# Fitting an antibody to a helical surface of TraD

A helix that mixes hydrophobic and charged side chains poses two problems at once. A binder must cover the nonpolar patches, yet leave each neighbouring charge either in water or with a polar partner. The target here, conjugal transfer protein TraD from Flexivirga, presented such a surface to an antibody Fv.

Target sequence: MSGGQSVRQQARRAAMAAQTKRKKEVEARDRRRRDLAVKVMIGLKERDACELDAARALRRLVEDEKLTMKEAIQWCGGELTVSQGSRLKALATDAASVSASGDDADGDAGVAPARDEDGS

Starting design: VH: DVQLVESGGGLVQPGGSRKLSCAASGFTFKDDYMHWVRQAPEMGLEWVAYIRDDGSHQYYGDTVKGRFTISRDNPKNTLFLQMTSLRSEDTAMYYCARTRVSYETILIGMDYWGQGTSVTVSS VL: NIMLTQSPSSLAVSAGERVTMSCKSTQSVYFKYLGENLLAWYQQKPGQSPKLLIYWASTRYSGVPDRFTGSGSGTDFTLTINSVQPEDLAVYYCHQYQYGYTFGGGTKLEIK

Backbone model:
Amino acid sequence: MSGGQSVRQQARRAAMAAQTKRKKEVEARDRRRRDLAVKVMIGLKERDACELDAARALRRLVEDEKLTMKEAIQWCGGELTVSQGSRLKALATDAASVSASGDDADGDAGVAPARDEDGS
Amino acid sequence: DVQLVESGGGLVQPGGSRKLSCAASGFTFKDDYMHWVRQAPEMGLEWVAYIRDDGSHQYYGDTVKGRFTISRDNPKNTLFLQMTSLRSEDTAMYYCARTRVSYETILIGMDYWGQGTSVTVSS
Amino acid sequence: NIMLTQSPSSLAVSAGERVTMSCKSTQSVYFKYLGENLLAWYQQKPGQSPKLLIYWASTRYSGVPDRFTGSGSGTDFTLTINSVQPEDLAVYYCHQYQYGYTFGGGTKLEIK
Repeated sequence: MSGGQSVRQQARRAAMAAQTKRKKEVEARDRRRRDLAVKVMIGLKERDACELDAARALRRLVEDEKLTMKEAIQWCGGELTVSQGSRLKALATDAASVSASGDDADGDAGVAPARDEDGS
Repeated sequence: DVQLVESGGGLVQPGGSRKLSCAASGFTFKDDYMHWVRQAPEMGLEWVAYIRDDGSHQYYGDTVKGRFTISRDNPKNTLFLQMTSLRSEDTAMYYCARTRVSYETILIGMDYWGQGTSVTVSS
Repeated sequence: NIMLTQSPSSLAVSAGERVTMSCKSTQSVYFKYLGENLLAWYQQKPGQSPKLLIYWASTRYSGVPDRFTGSGSGTDFTLTINSVQPEDLAVYYCHQYQYGYTFGGGTKLEIK
């Protein structure tokens, strides 16, 4: 009976070792995904900060240099439309006003592009 | 035991240069973002610069942009601030500080600060 | 750049009293991708470097006593100390880190 006991004991130890290995692999995968998600979120914060800096510079072109929006855009290469310029400038002028509906909790997360790219 | 130890301060003349160091220990330096923050005598805090964990991007406050350069040597666990064209208004205590970068502690601010090194810009 | 205005600039209270101080930002510091306001509070005791108290406007950093409470959102933020202790003598700074990095001017707390 000792031979049968030894074989069952070895099989049980092998199964526990396999479970431990799988657990370590899942933990490593989850860590990688979390690290990447952190980099995405930090990048989005840095982008928002740069956009506000651009908005403030554009505001100074209009307000301090007394340019129309059209003139200011021409100084910036002319690729922005007047509408785009006005929206950008508004970030610097109205950031504290917090448009009342801007905090709809899940709106931006739900914009996740259905990257449907159906093989075009 | 997290430690951040600044050095390299001292007296310098206007227009001069100075390089500050911050030696890090007790944590994985290469995984964290690092900052310099200064405090003029009897004044509040002013953020100076920050650098990403891998050194790929640096960001500066408006008052130091073009004059100061932040850098890091991850193998040596050391952060630097190269200061040039120094002015009297740069006189301050200079702190290095860290921001931990992990999913559980993302964007929590500067959670550990050194004791600072003093820079005096005077003729 | 975003300006943070702290008030009052200083105050003095007796131990055990409740203290409230304000931080107002010229722009919202809400970061929608995290769902948090990127606003922190720091305590600087005399002769010491700053220490993190509160992050995400209302979350206490590890080891911070529960008498410290952060509140507010968007542009208006408050630090409350529910029962001030003698060791709370410090300057308190708010700090926004959504759009660059800006500190308020500080509120100096003295204990009678």

All structures and binding outcomes described here were computed, not measured. Residues are numbered sequentially along each chain rather than by an antibody convention. Binder residues carry the prefix VH or VL, and residues without a prefix belong to the target. Each round mutated the best design so far, called the parent, and mutations were carried forward only where stated.

## The helix face from Val38 to Lys45

In the starting model, VH covered Val38, Met41 and Ile42 and made polar contacts with Glu46. VL continued along the helix from Leu44 to Arg56.

In round 1, variant VH Tyr33Arg + VH Ile106Leu + VL Phe31Arg + VL Leu38Phe was predicted to be strongly affinity-lowering. The original side chains had together covered Val38, Met41, Ile42, Leu44 and Lys45. Two arginines may have been poorly suited to this largely nonpolar strip, but the variant could not be placed reliably, and no mutation could be singled out.

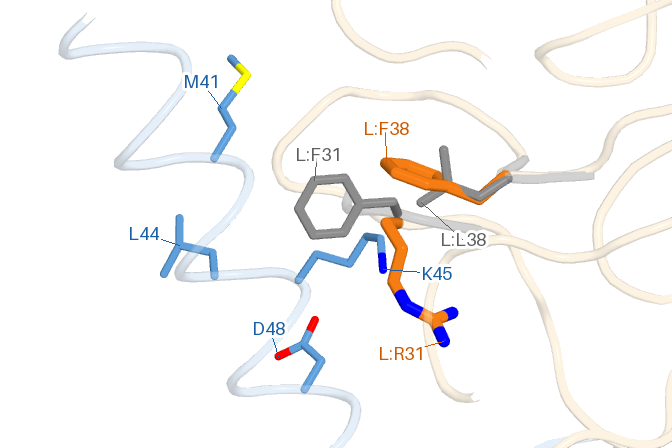
VL Phe31Arg + VL Leu38Phe, overlaid on the parent's pose near Met41, Leu44, Lys45 and Asp48, with old side chains gray, new ones orange and target residues blue. These views use one predicted model apiece and draw its polar contacts as dashes; the text goes by what most predictions agree on, which may be fewer bonds.

In round 2, VH Leu107Phe yielded a binder expected to grip the target more firmly than the parent. The leucine, in CDR-H3, had touched only Lys45, whereas phenylalanine also reached Met41 and Ile42. Its broad ring probably buried more nonpolar surface across adjacent helical turns. This variant became the parent.

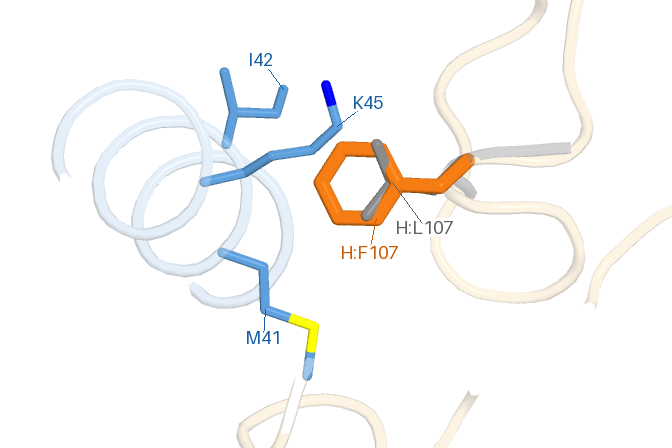
VH Leu107Phe beside Met41, Ile42 and Lys45, with the old binder overlaid on the new pose.

In round 3, VH Lys30Ser + VH Ile106Trp + VL Gln98Tyr was a large step backward in predicted binding. VH position 30 stayed clear of the target, and the tryptophan added Ala37 to the isoleucine's contacts with Val38 and Met41. However, the tyrosine lost the glutamine's hydrogen bond to Asp48, the binder shifted, and VL Tyr99 left Asp48 for Ala49, Asp53 and Arg56.

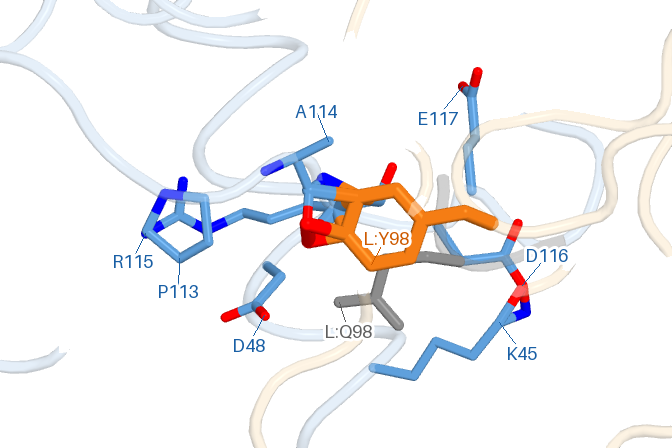
VL Gln98Tyr with Lys45, Asp48 and the target segment from Pro113 to Glu117.

In round 4, VL Phe31Ile, within CDR-L1, strongly disfavored binding in the model. The ring had rested against Leu44 and Lys45, but isoleucine only grazed Lys45. The binder moved, and although new contacts formed, hydrogen bonds to Arg47 and Arg56 disappeared. This single change suggested that hydrophobicity alone was insufficient here, and that the ring's reach and flat shape mattered.

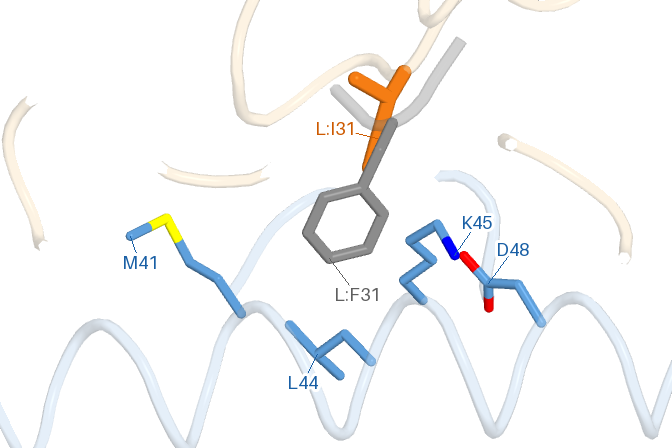
VL Phe31Ile beside Met41, Leu44, Lys45 and Asp48.

## The charged residues and the rim

In round 5, variant VH Tyr59Ile + VL Tyr30Leu + VL Tyr33Arg + VL Leu38Glu was computed to be affinity-lowering. VL Glu38 formed a salt bridge with Lys45 and VL Arg33 another with Asp48, while VL Leu30 made no lasting contact. Yet the arginine lay near the like charge of Arg47, formerly a hydrogen-bond partner, and VH Ile59 lost hold of Glu46. The new ion pairs apparently did not repay these costs in the shifted complex.

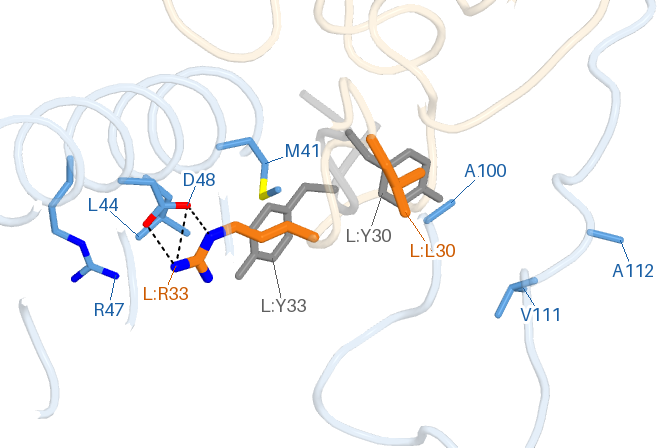
VL Tyr33Arg + VL Tyr30Leu, with target residues including Leu44, Arg47 and Asp48.

In round 6, VH Lys30Ser gave a binder predicted to hold the target about as firmly as the parent. Neither side chain engaged the target steadily. The loss in round 3 therefore more likely involved the other two mutations.

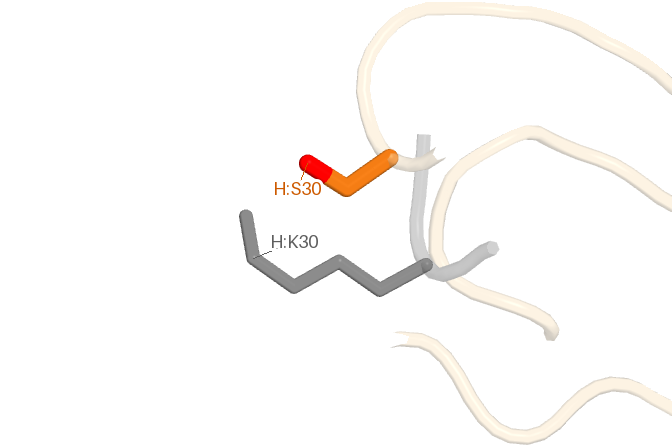
VH Lys30Ser, with no target residue near enough to be drawn.

In round 7, VH Arg52Tyr + VL Gln27Tyr + VL Tyr30Trp + VL Tyr33Trp was neither a gain nor a loss in modelled binding. VL Tyr27 spread over Leu52, Arg56 and Ala92 through Asp94, VL Trp30 reached Pro113, and VL Trp33 hydrogen-bonded to Asp48 in place of Arg47. VH Tyr52 met Ile42, but Glu46 lost both its salt bridge and its hydrogen bond from VH Tyr59. Added packing may simply have offset lost polar contacts.

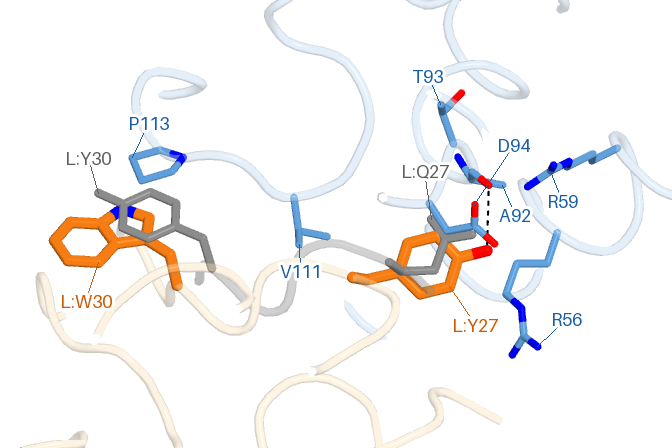
VL Gln27Tyr + VL Tyr30Trp, with target residues including Arg56, Ala92, Thr93, Asp94 and Pro113.

In round 8, VH Tyr33His + VH Arg52His + VH Tyr103Ala + VL Tyr97Asp had a neutral influence on predicted binding. VH His33 still lay against Ile42, and VH His52 replaced the salt bridge to Glu46 with a hydrogen bond and packing. VL Asp97 kept the bond to Lys45, which used its backbone. VH Ala103 gave up Ala37 and Val38, and the altered pose broke the links from VH Tyr50 to Glu46 and VH Glu104 to Arg34. The contacts did not explain why these losses cost so little.

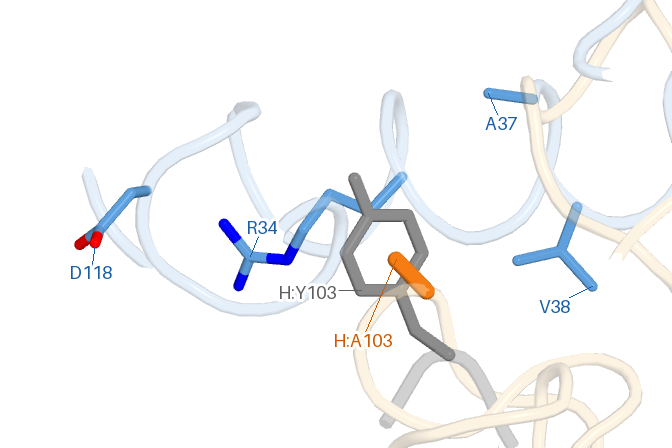
VH Tyr103Ala with Arg34, Ala37, Val38 and Asp118.

## CDR-L3 and the surface around Asp48

In round 9, variant VH His57Arg + VH Ile106Trp + VL Gln98Tyr was predicted to lower affinity sharply. In the parent, VH His57 had no stable contact, VH Ile106 covered Val38 and Met41, and VL Gln98 bonded to Asp48. No dependable arrangement emerged for the variant, so its contacts were unknown, although it shared two mutations with round 3.

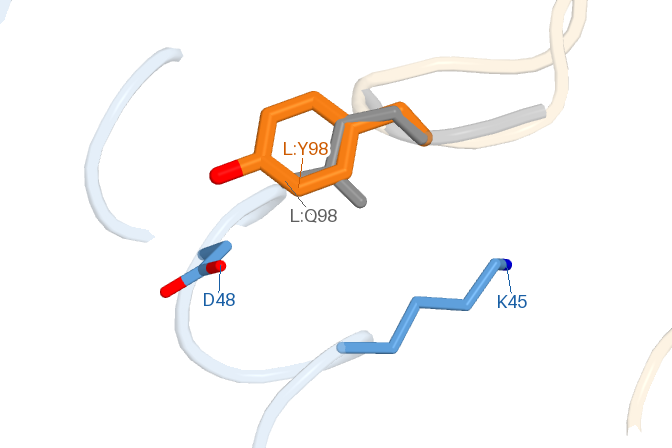
VL Gln98Tyr near Lys45 and Asp48, overlaid on the parent's pose.

In round 10, VH Arg52His + VL Asn37Asp + VL Gln98Tyr produced a binder expected to grip less firmly than the parent. The histidine hydrogen-bonded to Glu46, and VL position 37 remained out of contact. As in round 3, the tyrosine only brushed Lys45 and Asp48, the binder shifted, and VL Tyr99 left Asp48. Poorer engagement of that aspartate was a plausible common cause.

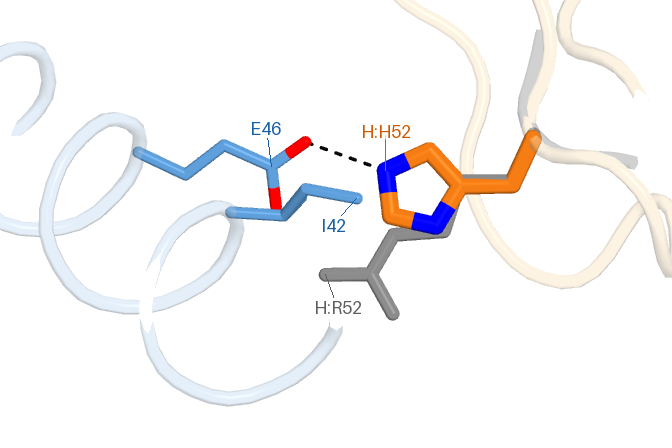
VH Arg52His beside Ile42 and Glu46.

In round 11, VL Phe31Val + VL Tyr99Arg + VL Tyr101Pro was a major setback in computed binding. It removed the rings that lay on Leu44, Lys45, Asp48 and Leu52, along with a hydrogen-bond partner of Lys45. Proline might also have distorted CDR-L3, but the modelled complex was too uncertain to tell.

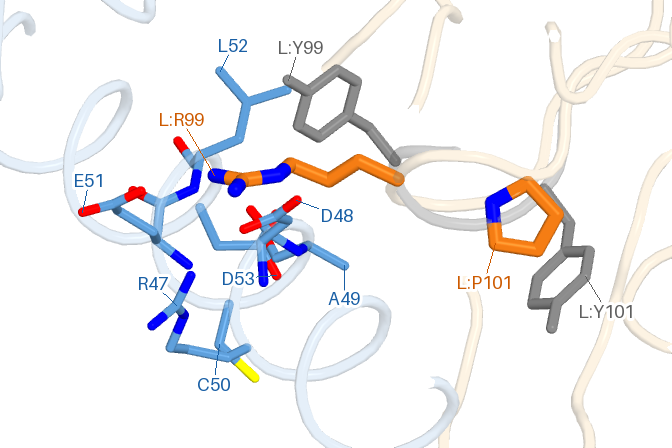
VL Tyr99Arg + VL Tyr101Pro, overlaid on the parent's pose along Arg47 to Asp53.

## The VH loops, from Arg34 to Glu46

In round 12, VH Tyr59Gly + VH Ser102Leu + VH Ile106Asn + VL Tyr97Glu was predicted to disfavor binding. Glycine abandoned Glu46, leucine merely skimmed Asp35, and asparagine kept Val38 but lost Met41. As the binder moved, VH Tyr103 left Ala37 and Val38, and VH Glu104 parted from Arg34. New salt bridges from VL Glu97 to Lys45 and VH Asp53 to Lys39 seemed unable to compensate, perhaps because pairing charges requires stripping away their water.

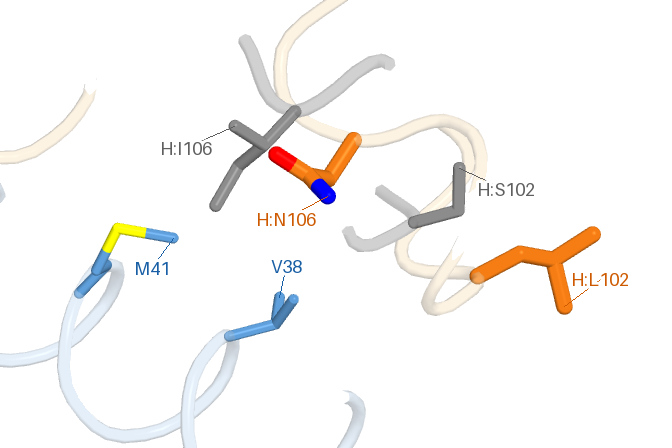
VH Ile106Asn + VH Ser102Leu near Val38 and Met41.

In round 13, variant VH Tyr103Arg + VL Phe31Ile + VL Leu38Phe + VL Tyr101Thr was modelled as strongly affinity-lowering. It put a positive charge where tyrosine had lain against Arg34, and it altered the VL side chains around Lys45. Its placement was unreliable, but VL Phe31Ile alone had been enough for a large predicted loss.

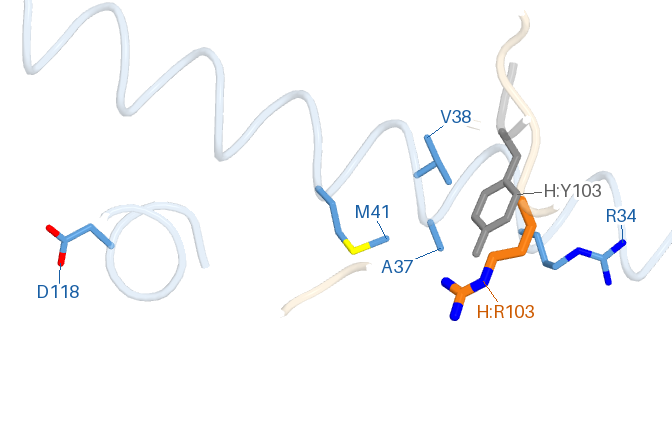
VH Tyr103Arg with Arg34, Ala37, Val38, Met41 and Asp118.

In round 14, VH Tyr50Arg + VH Glu104Met + VL Leu38Tyr yielded a binder predicted to grip far less firmly than the parent. The original residues had supplied a hydrogen bond to Glu46, a salt bridge to Arg34 and packing against Lys45, respectively. Without a trustworthy pose, the loss could not be divided among them.

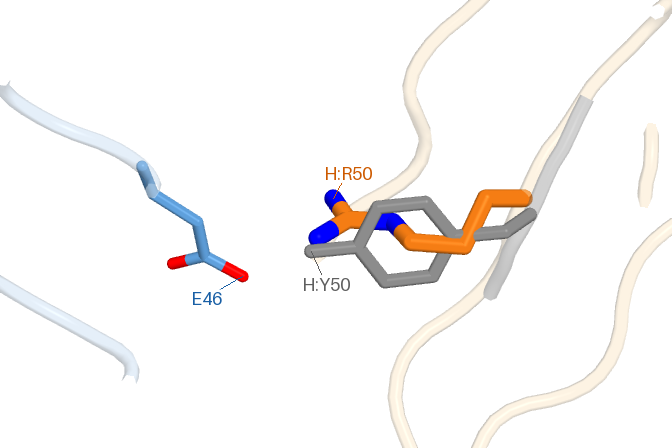
VH Tyr50Arg near Glu46, overlaid on the parent's pose.

In round 15, VH Tyr33Phe left predicted binding about level with the parent's. Both rings lay against Ile42, which suggested that the hydroxyl contributed little.

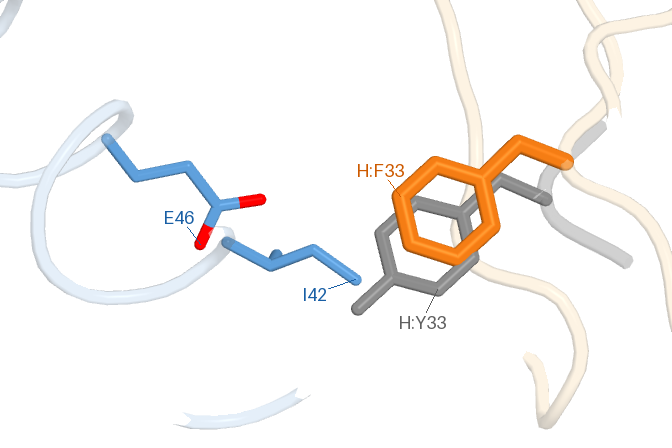
VH Tyr33Phe beside Ile42 and Glu46.

In round 16, VH Arg52His + VH Ser102Thr + VH Ile106Trp + VL Tyr30Phe favored binding in the model. The tryptophan covered Ala37 as well as Val38 and Met41, and the histidine traded the Glu46 salt bridge for a hydrogen bond and packing. VH Thr102 only grazed Val38, and VL Phe30 made no steady contact. Nearby, VH Val101 gained Val38 and VL Tyr33 gained Met41. Fuller burial of the nonpolar patch was a likely explanation, though no single mutation could be credited. All four entered the parent.

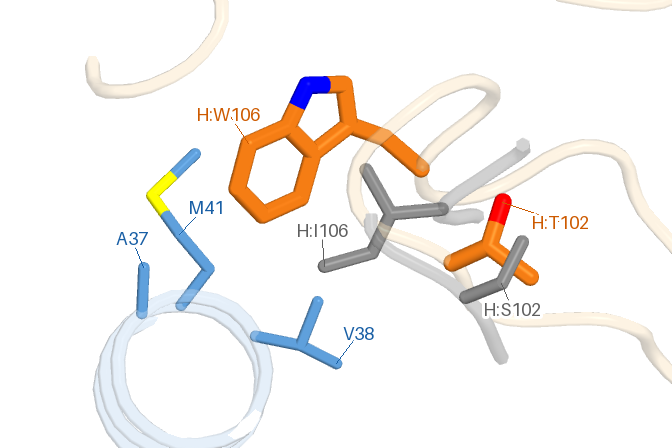
VH Ile106Trp + VH Ser102Thr beside Ala37, Val38 and Met41.

## The acidic pair, Glu46 and Asp48

In round 17, variant VH His57Arg + VH Thr99Glu + VL Gln98Tyr was predicted to be affinity-enhancing. In this parent, VL Gln98 only brushed the target, so it had no hydrogen bond to lose, and the tyrosine now bonded to Asp48 and packed against it. VH Arg57 lightly touched Glu46, VH His52 lost its packing there, and VH Glu99 had no stable target contact. The three mutations were kept, although their separate contributions were unresolved.

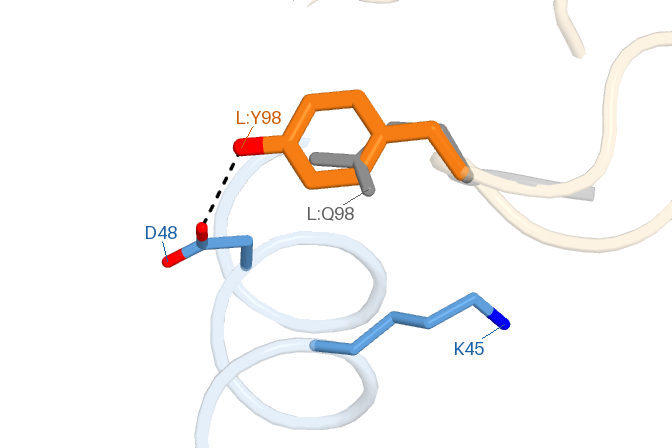
VL Gln98Tyr beside Lys45 and Asp48.

## The interface as a whole

The best design came from round 17: VH: DVQLVESGGGLVQPGGSRKLSCAASGFTFKDDYMHWVRQAPEMGLEWVAYIHDDGSRQYYGDTVKGRFTISRDNPKNTLFLQMTSLRSEDTAMYYCARERVTYETWFIGMDYWGQGTSVTVSS VL: NIMLTQSPSSLAVSAGERVTMSCKSTQSVFFKYLGENLLAWYQQKPGQSPKLLIYWASTRYSGVPDRFTGSGSGTDFTLTINSVQPEDLAVYYCHQYYYGYTFGGGTKLEIK

It carried VH Arg52His + VH His57Arg + VH Thr99Glu + VH Ser102Thr + VH Ile106Trp + VH Leu107Phe + VL Tyr30Phe + VL Gln98Tyr. Its predicted binding was far better than that of the starting design, with moderate confidence in the modelled interface. It included all three mutations that had fared so poorly in round 9, so their effect evidently depended on the surrounding sequence.

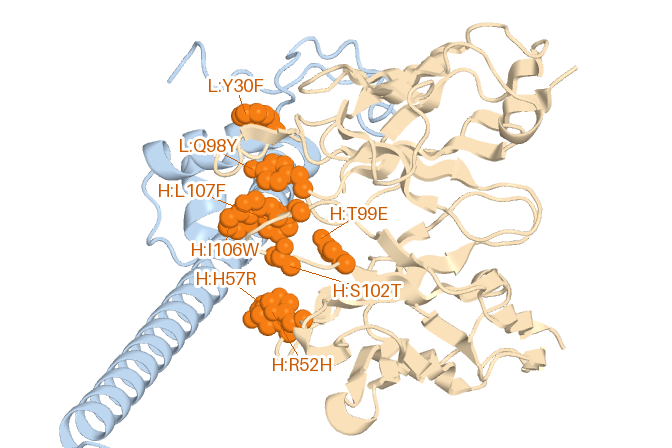
The final complex, with the target pale blue, the binder pale orange and side chains that differ from the start shown as orange spheres.

The predictions favored broad aromatic cover of Ala37, Val38, Met41 and Ile42. Phenylalanine at VH 107 was the clearest gain, joined by tryptophan at VH 106 in a suitable background and by a ring at VH 33. Around Leu44 and Lys45, they favored keeping VL Phe31, with VL Tyr33, VL Leu38, VL Tyr101 and the backbone of VL 97 completing the contacts. Neutral hydrogen-bonding rings served the acidic residues: VH His52 and VH Tyr59 at Glu46, and VL Tyr98 at Asp48, where VL Tyr99 also packed. VH Glu104 supplied a countercharge for Arg34.

The clearest change to avoid was a smaller, branched side chain at VL 31. Combined mutations also argued, less directly, against aromatics at VL 38, against removing the ring at VH 59, and against exchanging packed rings for arginine. On this helix, the models generally preferred designs that extended nonpolar packing while keeping partners for the target's charges over those that added salt bridges at the expense of existing contacts.